# Designing a nanobody against Vibrio NifZ

The target is the nitrogen fixation protein NifZ from Vibrio.

Target sequence: MEHIVKLSKAFLIENIPDGRFRSFDGNVPEVGDVIALDQGFTFDDGKPGCLVYALGLNGQYRYEALVYETEIGDELGVK

Starting nanobody, numbered sequentially along its chain: QVQLQESGGGLVQAGGSLRLSCAASGNIFNIITVGWYRQAPGKERELVASIIGRLRPDYADSVKGRFTISRDNAKNTVYLQMNSLKPEDTAVYYCAASTRASPGSFTFYERNVDYWGQGTQVTVSS

Predicted starting complex, target first:
């Protein structure tokens, strides 16, 4: 919990399909979610990605996901 | 390069426990996925457990509830705690690591493995 609270934040700007997220309590990704960026990596198709968590207002986990860098942004509506 | 060194294998009676360790050294900062595979004689190598980063682990159905994978990032070591061992768990266990993940699944696919350990034998007697 403490480590994740210190992570850089970004916005989800694209839908995340099934197979690239796992819910904690039935929460699913939505465009506009604030997500915490954990670790960068390369997907096996050669494209850059990031491990992310979505947290609720009380710091509770909502979901964890593997996202492409093109699916996140610093501002809503920016790709 | 990355080197993976397994330890903790051996002979154990059914119902017993073992803890495998995998120590990683070298240029490890690009490693995103770690896991354990096993191969019994005459069978294909199969994924047992894996972790991508700090995400929740994945397990093969045959070991869920009995095996636990964990990491100690301070020691660059991955563990596999194996409880309630059965004769069918007899195999060579391999530590595996990757710099990649799949866009369609949290599964640690063998084709994505970049580094393998040399393997450690686990033998479960009836």
């Amino acid at each position: 919990m403490e480590h994740i609270v210190k992570l850089s934040k970004a916005f989800l700007i694209e839908n995340i399909p099934d197979g690239r997220f796992r819910s904690f309590d039935g929460n699913v990704p939505e465009v506009g979610d604030v997500i915490a960026l954990d670790q960068g990596f390369t997907f096996d198709d050669g494209k850059p990605g990031c491990l992310v968590y979505a947290l609720g207002l009380n710091g509770q986990y909502r979901y964890e996901a593997l996202v492409y860098e093109t699916e996140i942004g610093d501002e809503l509506g920016v790709k | 390069q990355v080197q993976l060194q397994e330890s903790g294998g051996g002979l154990v009676q059914a119902g017993g426990s073992l803890r495998l360790s995998c120590a990683a050294s070298g240029n490890i900062f690009n490693i995103i996925t770690v896991g354990w595979y096993r191969q019994a004689p005459g069978k294909e190598r199969e994924l047992v457990a894996s972790i991508i980063g700090r995400l929740r682990p994945d397990y093969a159905d045959s070991v869920k509830g009995r095996f636990t994978i964990s990491r100690d990032n301070a020691k660059n070591t991955v563990y596999l705690q194996m409880n309630s061992l059965k004769p069918e768990d007899t195999a060579v266990y391999y530590c595996a690591a990757s710099t990649r993940a799949s866009p369609g699944s949290f599964t640690f696919y063998e084709r994505n493995v970049d580094y393998w350990g040399q393997g450690t034998q686990v033998t479960v007697s009836s």

All structures and binding effects here are model predictions, and experiments might show something different.

## Where CDR2 and CDR3 meet the target

Does the S102Y variant show enhanced predicted affinity over its parent, the starting nanobody? No, greatly diminished. The binder's S102, in CDR3, only grazes the target's F43, D44 and L66, and with tyrosine there the complex cannot be placed with confidence. The ring may be too large for the site.

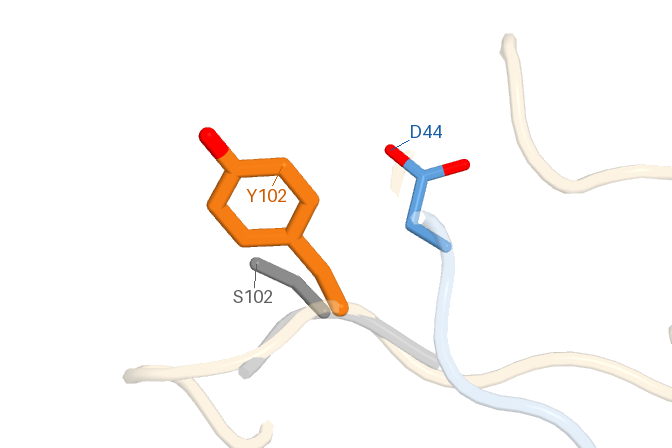
S102Y beside the target's D44, with the old side chain gray, the new one orange and target residues blue. These views use one predicted model apiece and draw its polar contacts as dashes; the description keeps to bonds found in a majority of the models.

Is G53I, in CDR2, predicted to bind more strongly or more weakly? Far more weakly. The glycine lightly brushes the target's Q39 and L51, while the isoleucine variant has no reliable pose. The loop may need glycine's small size or its backbone freedom.

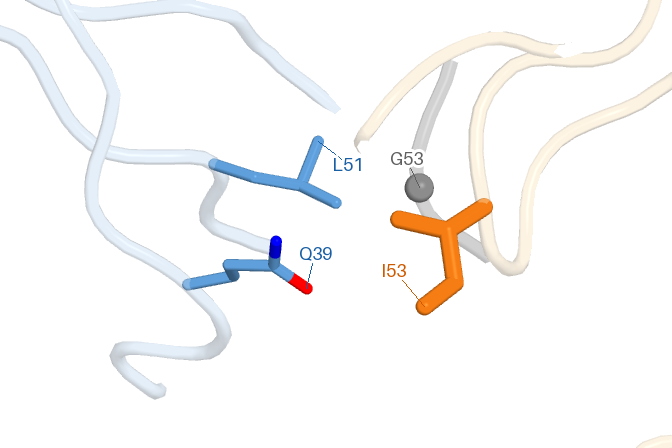
G53I with the target's Q39 and L51.

Would L55I be a gain or a loss for predicted binding? A loss. This CDR2 leucine rests against the target's L51, Y53 and E64. Isoleucine keeps E64 but trades the others for F24 and Y61, and the binder's R56 loses its salt bridge to E64 and its hydrogen bond to the target's R22 backbone. Branching nearer the backbone seems to unseat the loop.

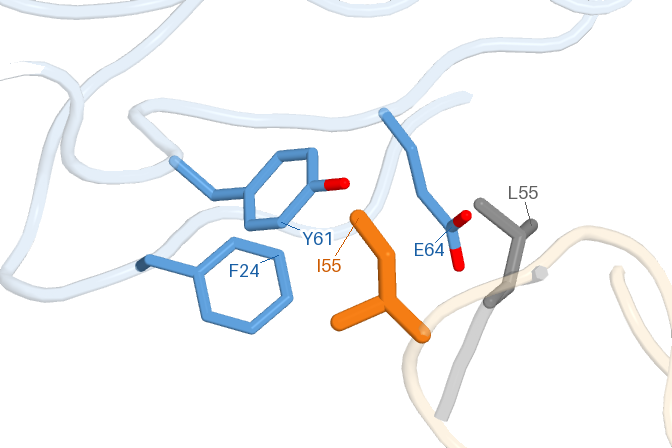
L55I with the target's F24, Y61 and E64, the old binder superimposed on the new pose.

Does S102T/S105T, in CDR3, enhance predicted affinity? No, it is sharply diminished. Both serines make only light contact, whereas T102 hydrogen-bonds to the target's D44 and T105 forms a backbone bond with its G19. The binder's L55, however, leaves the target's L51. The extra methyl groups may strain the fit, though the contacts do not clearly explain so large a drop.

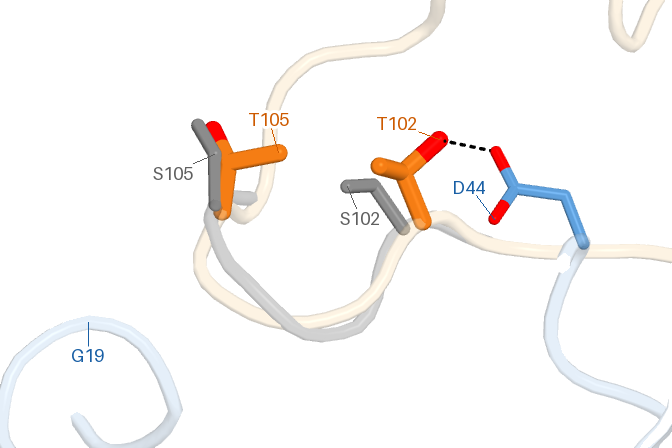
S102T/S105T with the target's G19 and D44.

Which word fits the modelled binding of R54N/L55F, stronger or weaker? Stronger, and this variant becomes the parent. N54 keeps the backbone hydrogen bond to the target's Y53 but gives up arginine's contact with the target's H3. F55 retains leucine's partners, L51, Y53 and E64, and adds A65. A broad ring plausibly covers this largely nonpolar patch better, although the two edits cannot be separated and a few contacts elsewhere lapse.

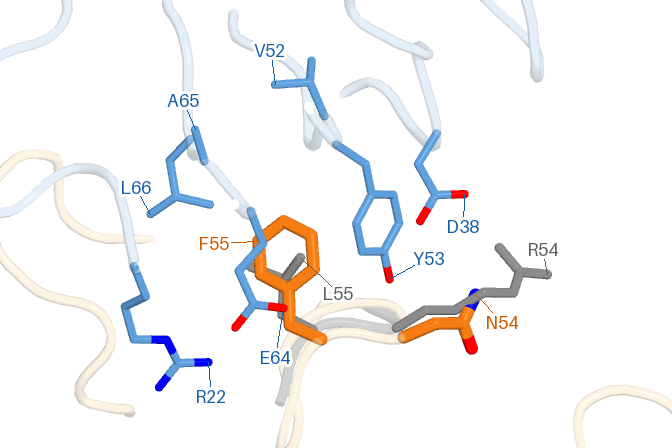
R54N/L55F with target residues including Y53, E64 and A65.

## Around the target's D44 and R22

In the next step, would T99Y/R100I be a predicted gain or loss? A large loss. In CDR3, Y99 stays as marginal to the target's F41 and T42 as threonine was, and I100 adds T42 to arginine's contact with D44. The binder's N54 loses its backbone bond to the target's Y53. These modest changes leave the size of the loss unexplained.

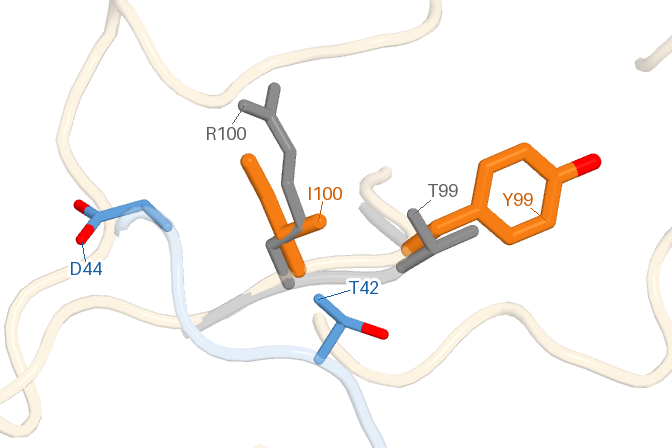
T99Y/R100I with the target's T42 and D44.

Does N54M/R56I show enhanced affinity in the model? No, much diminished. M54 preserves the backbone bond to the target's Y53. The binder's R56, in CDR2, forms a salt bridge with the target's E64 and hydrogen-bonds to the backbone of its R22 and S23, whereas I56 merely leans against R22 and E64. The binder's F55 also slips off the target's L51 and A65. Losing arginine's polar network is the likeliest cause, though both edits may contribute.

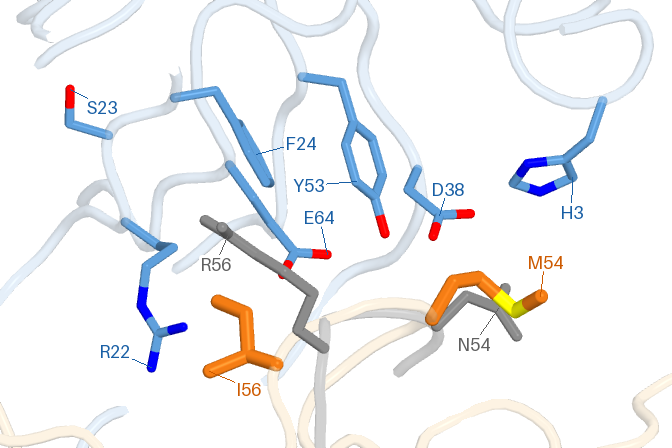
N54M/R56I with target residues including R22, S23, Y53 and E64.

On the current parent, is S102Y predicted to be stronger or weaker? Much weaker. Here the serine hydrogen-bonds to the target's D44, while tyrosine only presses against it. CDR2 is affected too: the binder's N54 switches from the target's Y53 to D38, and F55 also lets go of Y53. As in the first step, bulk at 102 appears to disturb the wider fit.

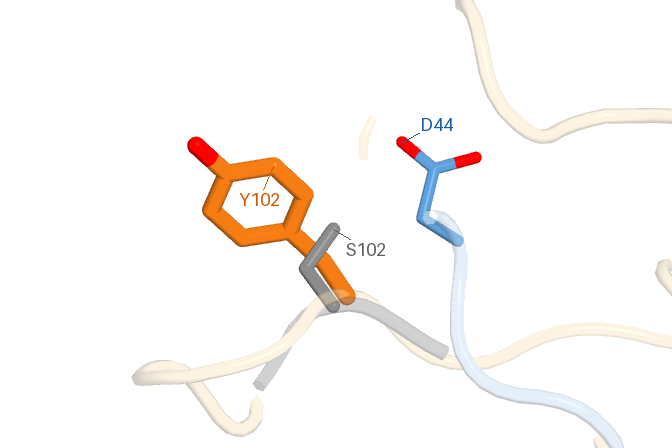
S102Y with the target's D44.

Would S102D/F106H be a gain or a loss for computed binding? A heavy loss. D102 replaces the hydrogen bond to the target's D44 with a nearby like charge. The binder's F106, in CDR3, lies across the target's G19, R20, F21, R22 and L66, but histidine keeps just F21 and a backbone bond with G19. Repulsion and reduced packing are both plausible causes.

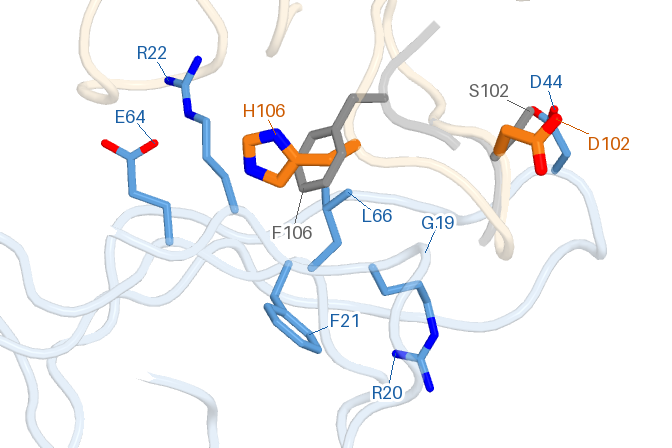
S102D/F106H with the target's G19 to R22, D44 and L66.

Is predicted affinity enhanced by R56L/D58Y? No, diminished. L56 settles against the target's F21, R22 and L66 but cannot make arginine's polar bonds. The binder's D58 forms a salt bridge with the target's R22, while Y58 finds no lasting partner. This part of the target seems to prefer complementary charges to added nonpolar surface.

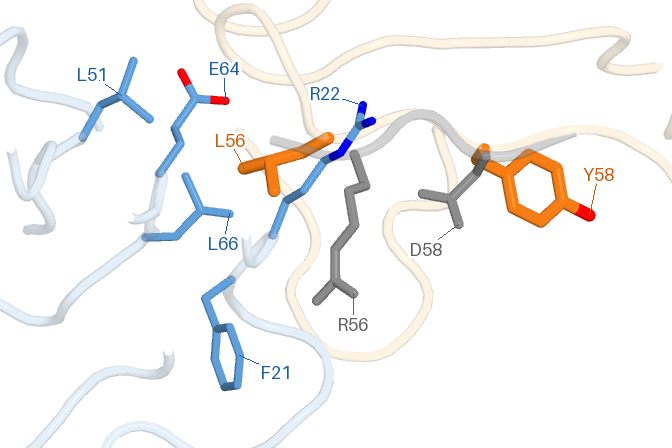
R56L/D58Y with the target's F21, R22, E64 and L66, the old binder superimposed on the new pose.

## The edges of the interface

Is I52H/G104R stronger or weaker in predicted binding? Neither; it is about equal, and the parent stays. In CDR2, histidine loosens isoleucine's contact with the target's L51. In CDR3, arginine only skims the target's G19, as glycine does. The binder's N54 gains hydrogen bonds to the target's D38, perhaps offsetting the loss of the salt bridge between the binder's R56 and the target's E64.

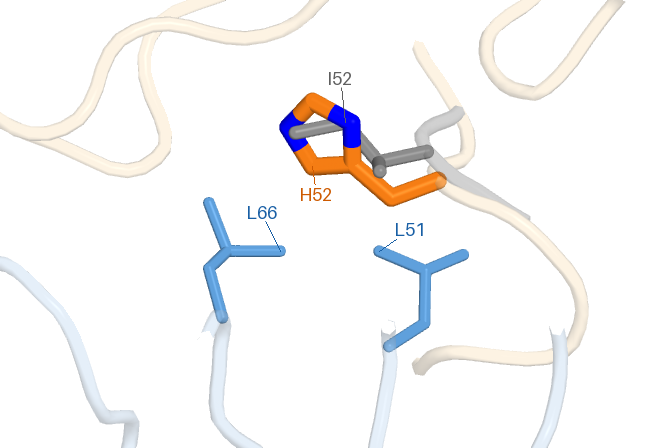
I52H with the target's L51 and L66.

Would G104D be a predicted gain or loss? A gain, and it is carried forward. Aspartate is no more engaged with the target's G19 than glycine was. The binder's I52 picks up the target's L66, while S102 loses its hydrogen bond to the target's D44. No direct contact explains the gain, so an effect on loop shape or overall charge is only a guess.

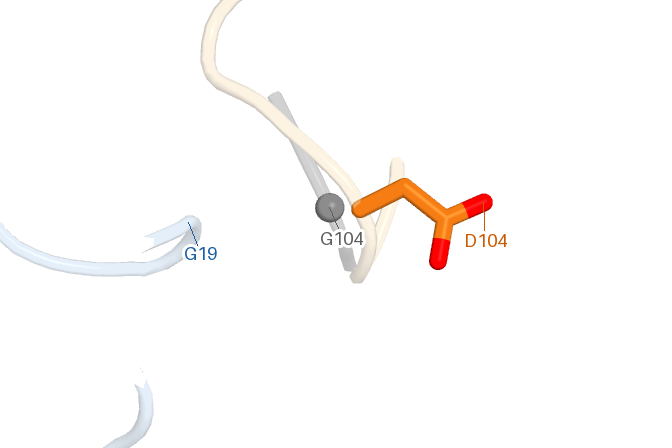
G104D with the target's G19.

Does I31V/T99N enhance modelled affinity? No, it is greatly diminished. In CDR1, the backbone hydrogen bond from position 31 to the target's Q39 disappears, and N99 remains peripheral to the target's F41 and T42. Elsewhere the binder's R111 loses its salt bridge with the target's D44, and R56 its bond to the target's R22 backbone. One or both original residues may support the loops from behind.

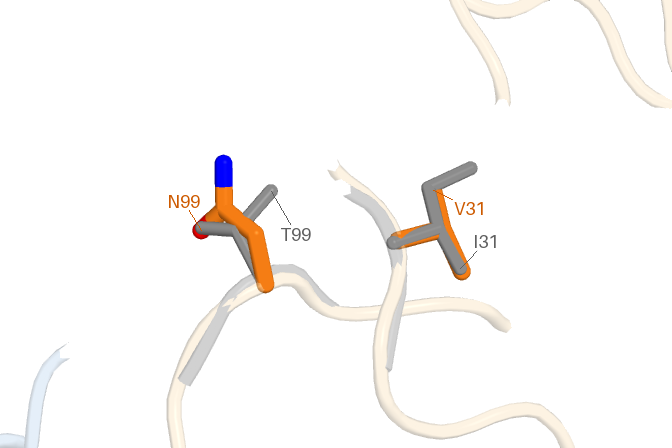
I31V/T99N, with no target residue near enough to draw.

Should D104T/F106Y bind more strongly or more weakly, according to the prediction? Far more weakly. T104 only brushes the target's D18, G19 and R20. Y106 keeps all of phenylalanine's contacts and adds a hydrogen bond to the target's E64 backbone, so the contacts do not account for the drop. Burying a hydroxyl could be costly, as could giving up D104.

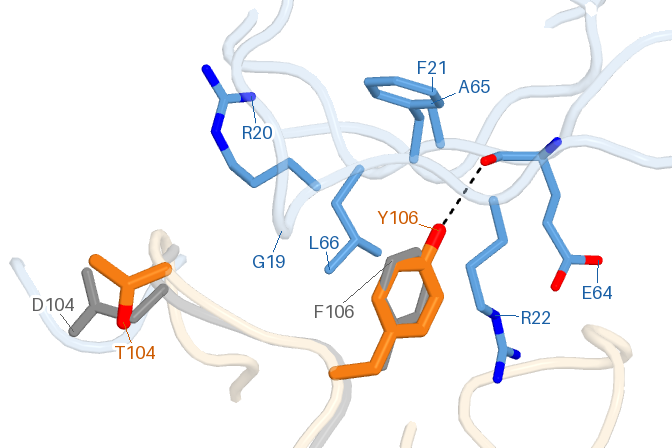
D104T/F106Y with target residues including G19 to R22, E64 and L66.

## The CDR3 tip and the L51 patch

Would R100L/P103S be a gain or a loss for predicted binding? A gain, making this the new parent. L100 touches the target's T42 as well as D44. S103 gives up proline's contact with the target's Y68, keeps F43, and hydrogen-bonds to D44 through both backbone and side chain. The binder's A101 also regains a backbone bond with the target's T42.

Proline has no backbone NH, so replacing it may free a donor for the acidic D44. Neither edit is tested alone, but the earlier I100 made the same contacts as L100 in a variant that fared badly, so those contacts do not guarantee a gain.

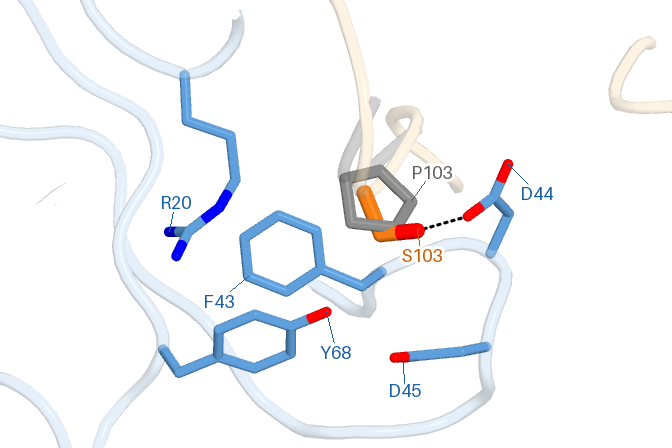
P103S with target residues including F43, D44 and Y68.

Does S103Y show enhanced predicted affinity over this parent? No, comparable, and serine stays. Tyrosine loses the side-chain hydrogen bond to the target's D44, keeps the backbone one and the F43 contact, and reaches D45. The binder's S102 also bonds to D44 again. Position 103 seems to have room, and its backbone may matter more than its side chain.

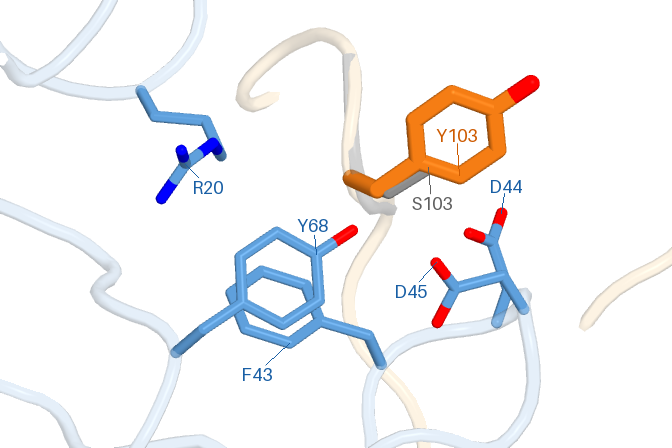
S103Y with target residues including F43, D44 and D45.

Is D104E stronger or weaker in the model? Neither; it is about equal and is not kept. Both acids make only glancing contact with the target's G19, which suggests that their length matters little.

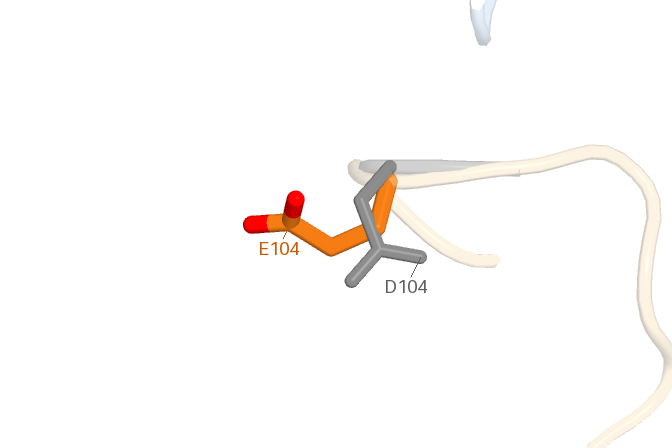
D104E, with no target residue near enough to draw.

Would F55R/F106Q be a predicted gain or loss? A large loss. R55 forms a salt bridge with the target's E64, but abandons Y53 and A65 and brings a positive charge near the target's R22. Q106 hydrogen-bonds to the backbone of the target's G19 and F21 but loses L66. The binder's I32 and I52 both leave the target's L51. The new polar bonds apparently cannot replace the packing of the two rings.

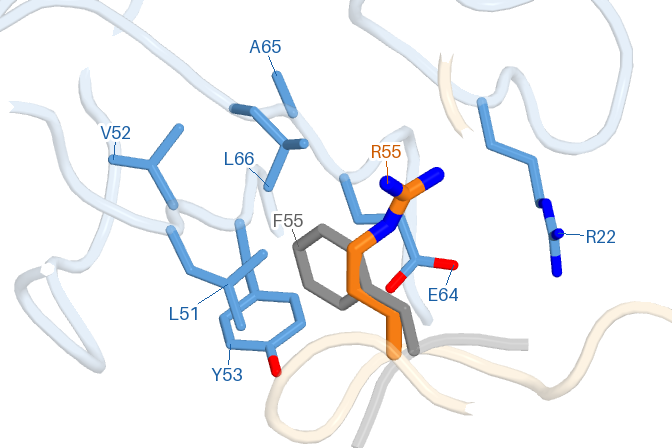
F55R with target residues including R22, L51, Y53 and E64.

Does I52T enhance computed affinity? No, it is diminished, and isoleucine stays. Isoleucine spans the target's L51 and L66, whereas threonine reaches only L51, and the binder's I32 also loses L51. Since the larger histidine was tolerated alongside G104R, threonine's small size may matter more than its polarity.

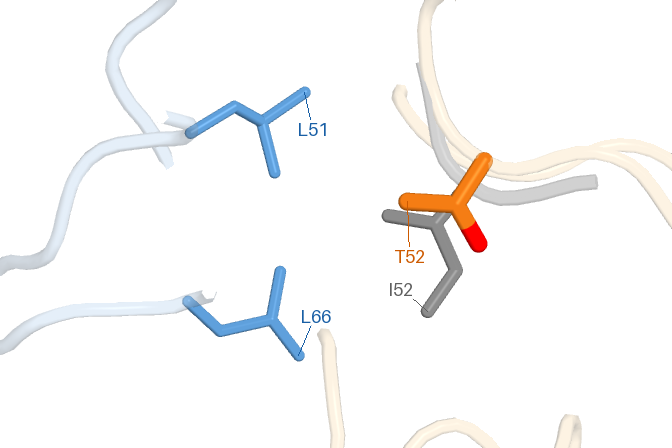
I52T with the target's L51 and L66.

## The interface as a whole

The best design carries R54N/L55F/R100L/P103S/G104D. It has a confidently modelled interface and is predicted to bind far better than the starting nanobody.

Its sequence: QVQLQESGGGLVQAGGSLRLSCAASGNIFNIITVGWYRQAPGKERELVASIIGNFRPDYADSVKGRFTISRDNAKNTVYLQMNSLKPEDTAVYYCAASTLASSDSFTFYERNVDYWGQGTQVTVSS

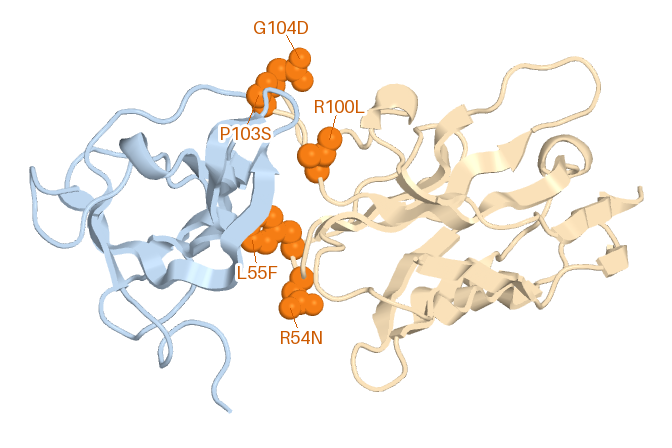
The whole final complex, with the target pale blue, the binder pale orange and side chains that differ from the start as orange spheres.

The predictions favor nonpolar cover for the target's strands: the binder's I32 against Q39, F41 and L51, I52 across L51 and L66, F55 over L51, Y53 and A65, and F106 over G19 to R22 and L66. Beside these, they favor paired charges, with the binder's R56 meeting the target's E64 and its D58 meeting the target's R22.

The target's D44 is best served by hydrogen-bond donors and positive charge, supplied by the binder's A101 backbone, S103, R111 and N112, with L100 alongside. At binder position 103, serine and tyrosine do about equally well, as do the two acids at 104.

The predictions argue against enlarging the binder's G53 or S102, placing isoleucine at 55, or shrinking I52 to threonine. On the less certain evidence of paired edits, they also disfavor nonpolar replacements for R56, polar ones for F55 or F106, an acid at 102 facing the target's D44, and changes to T99.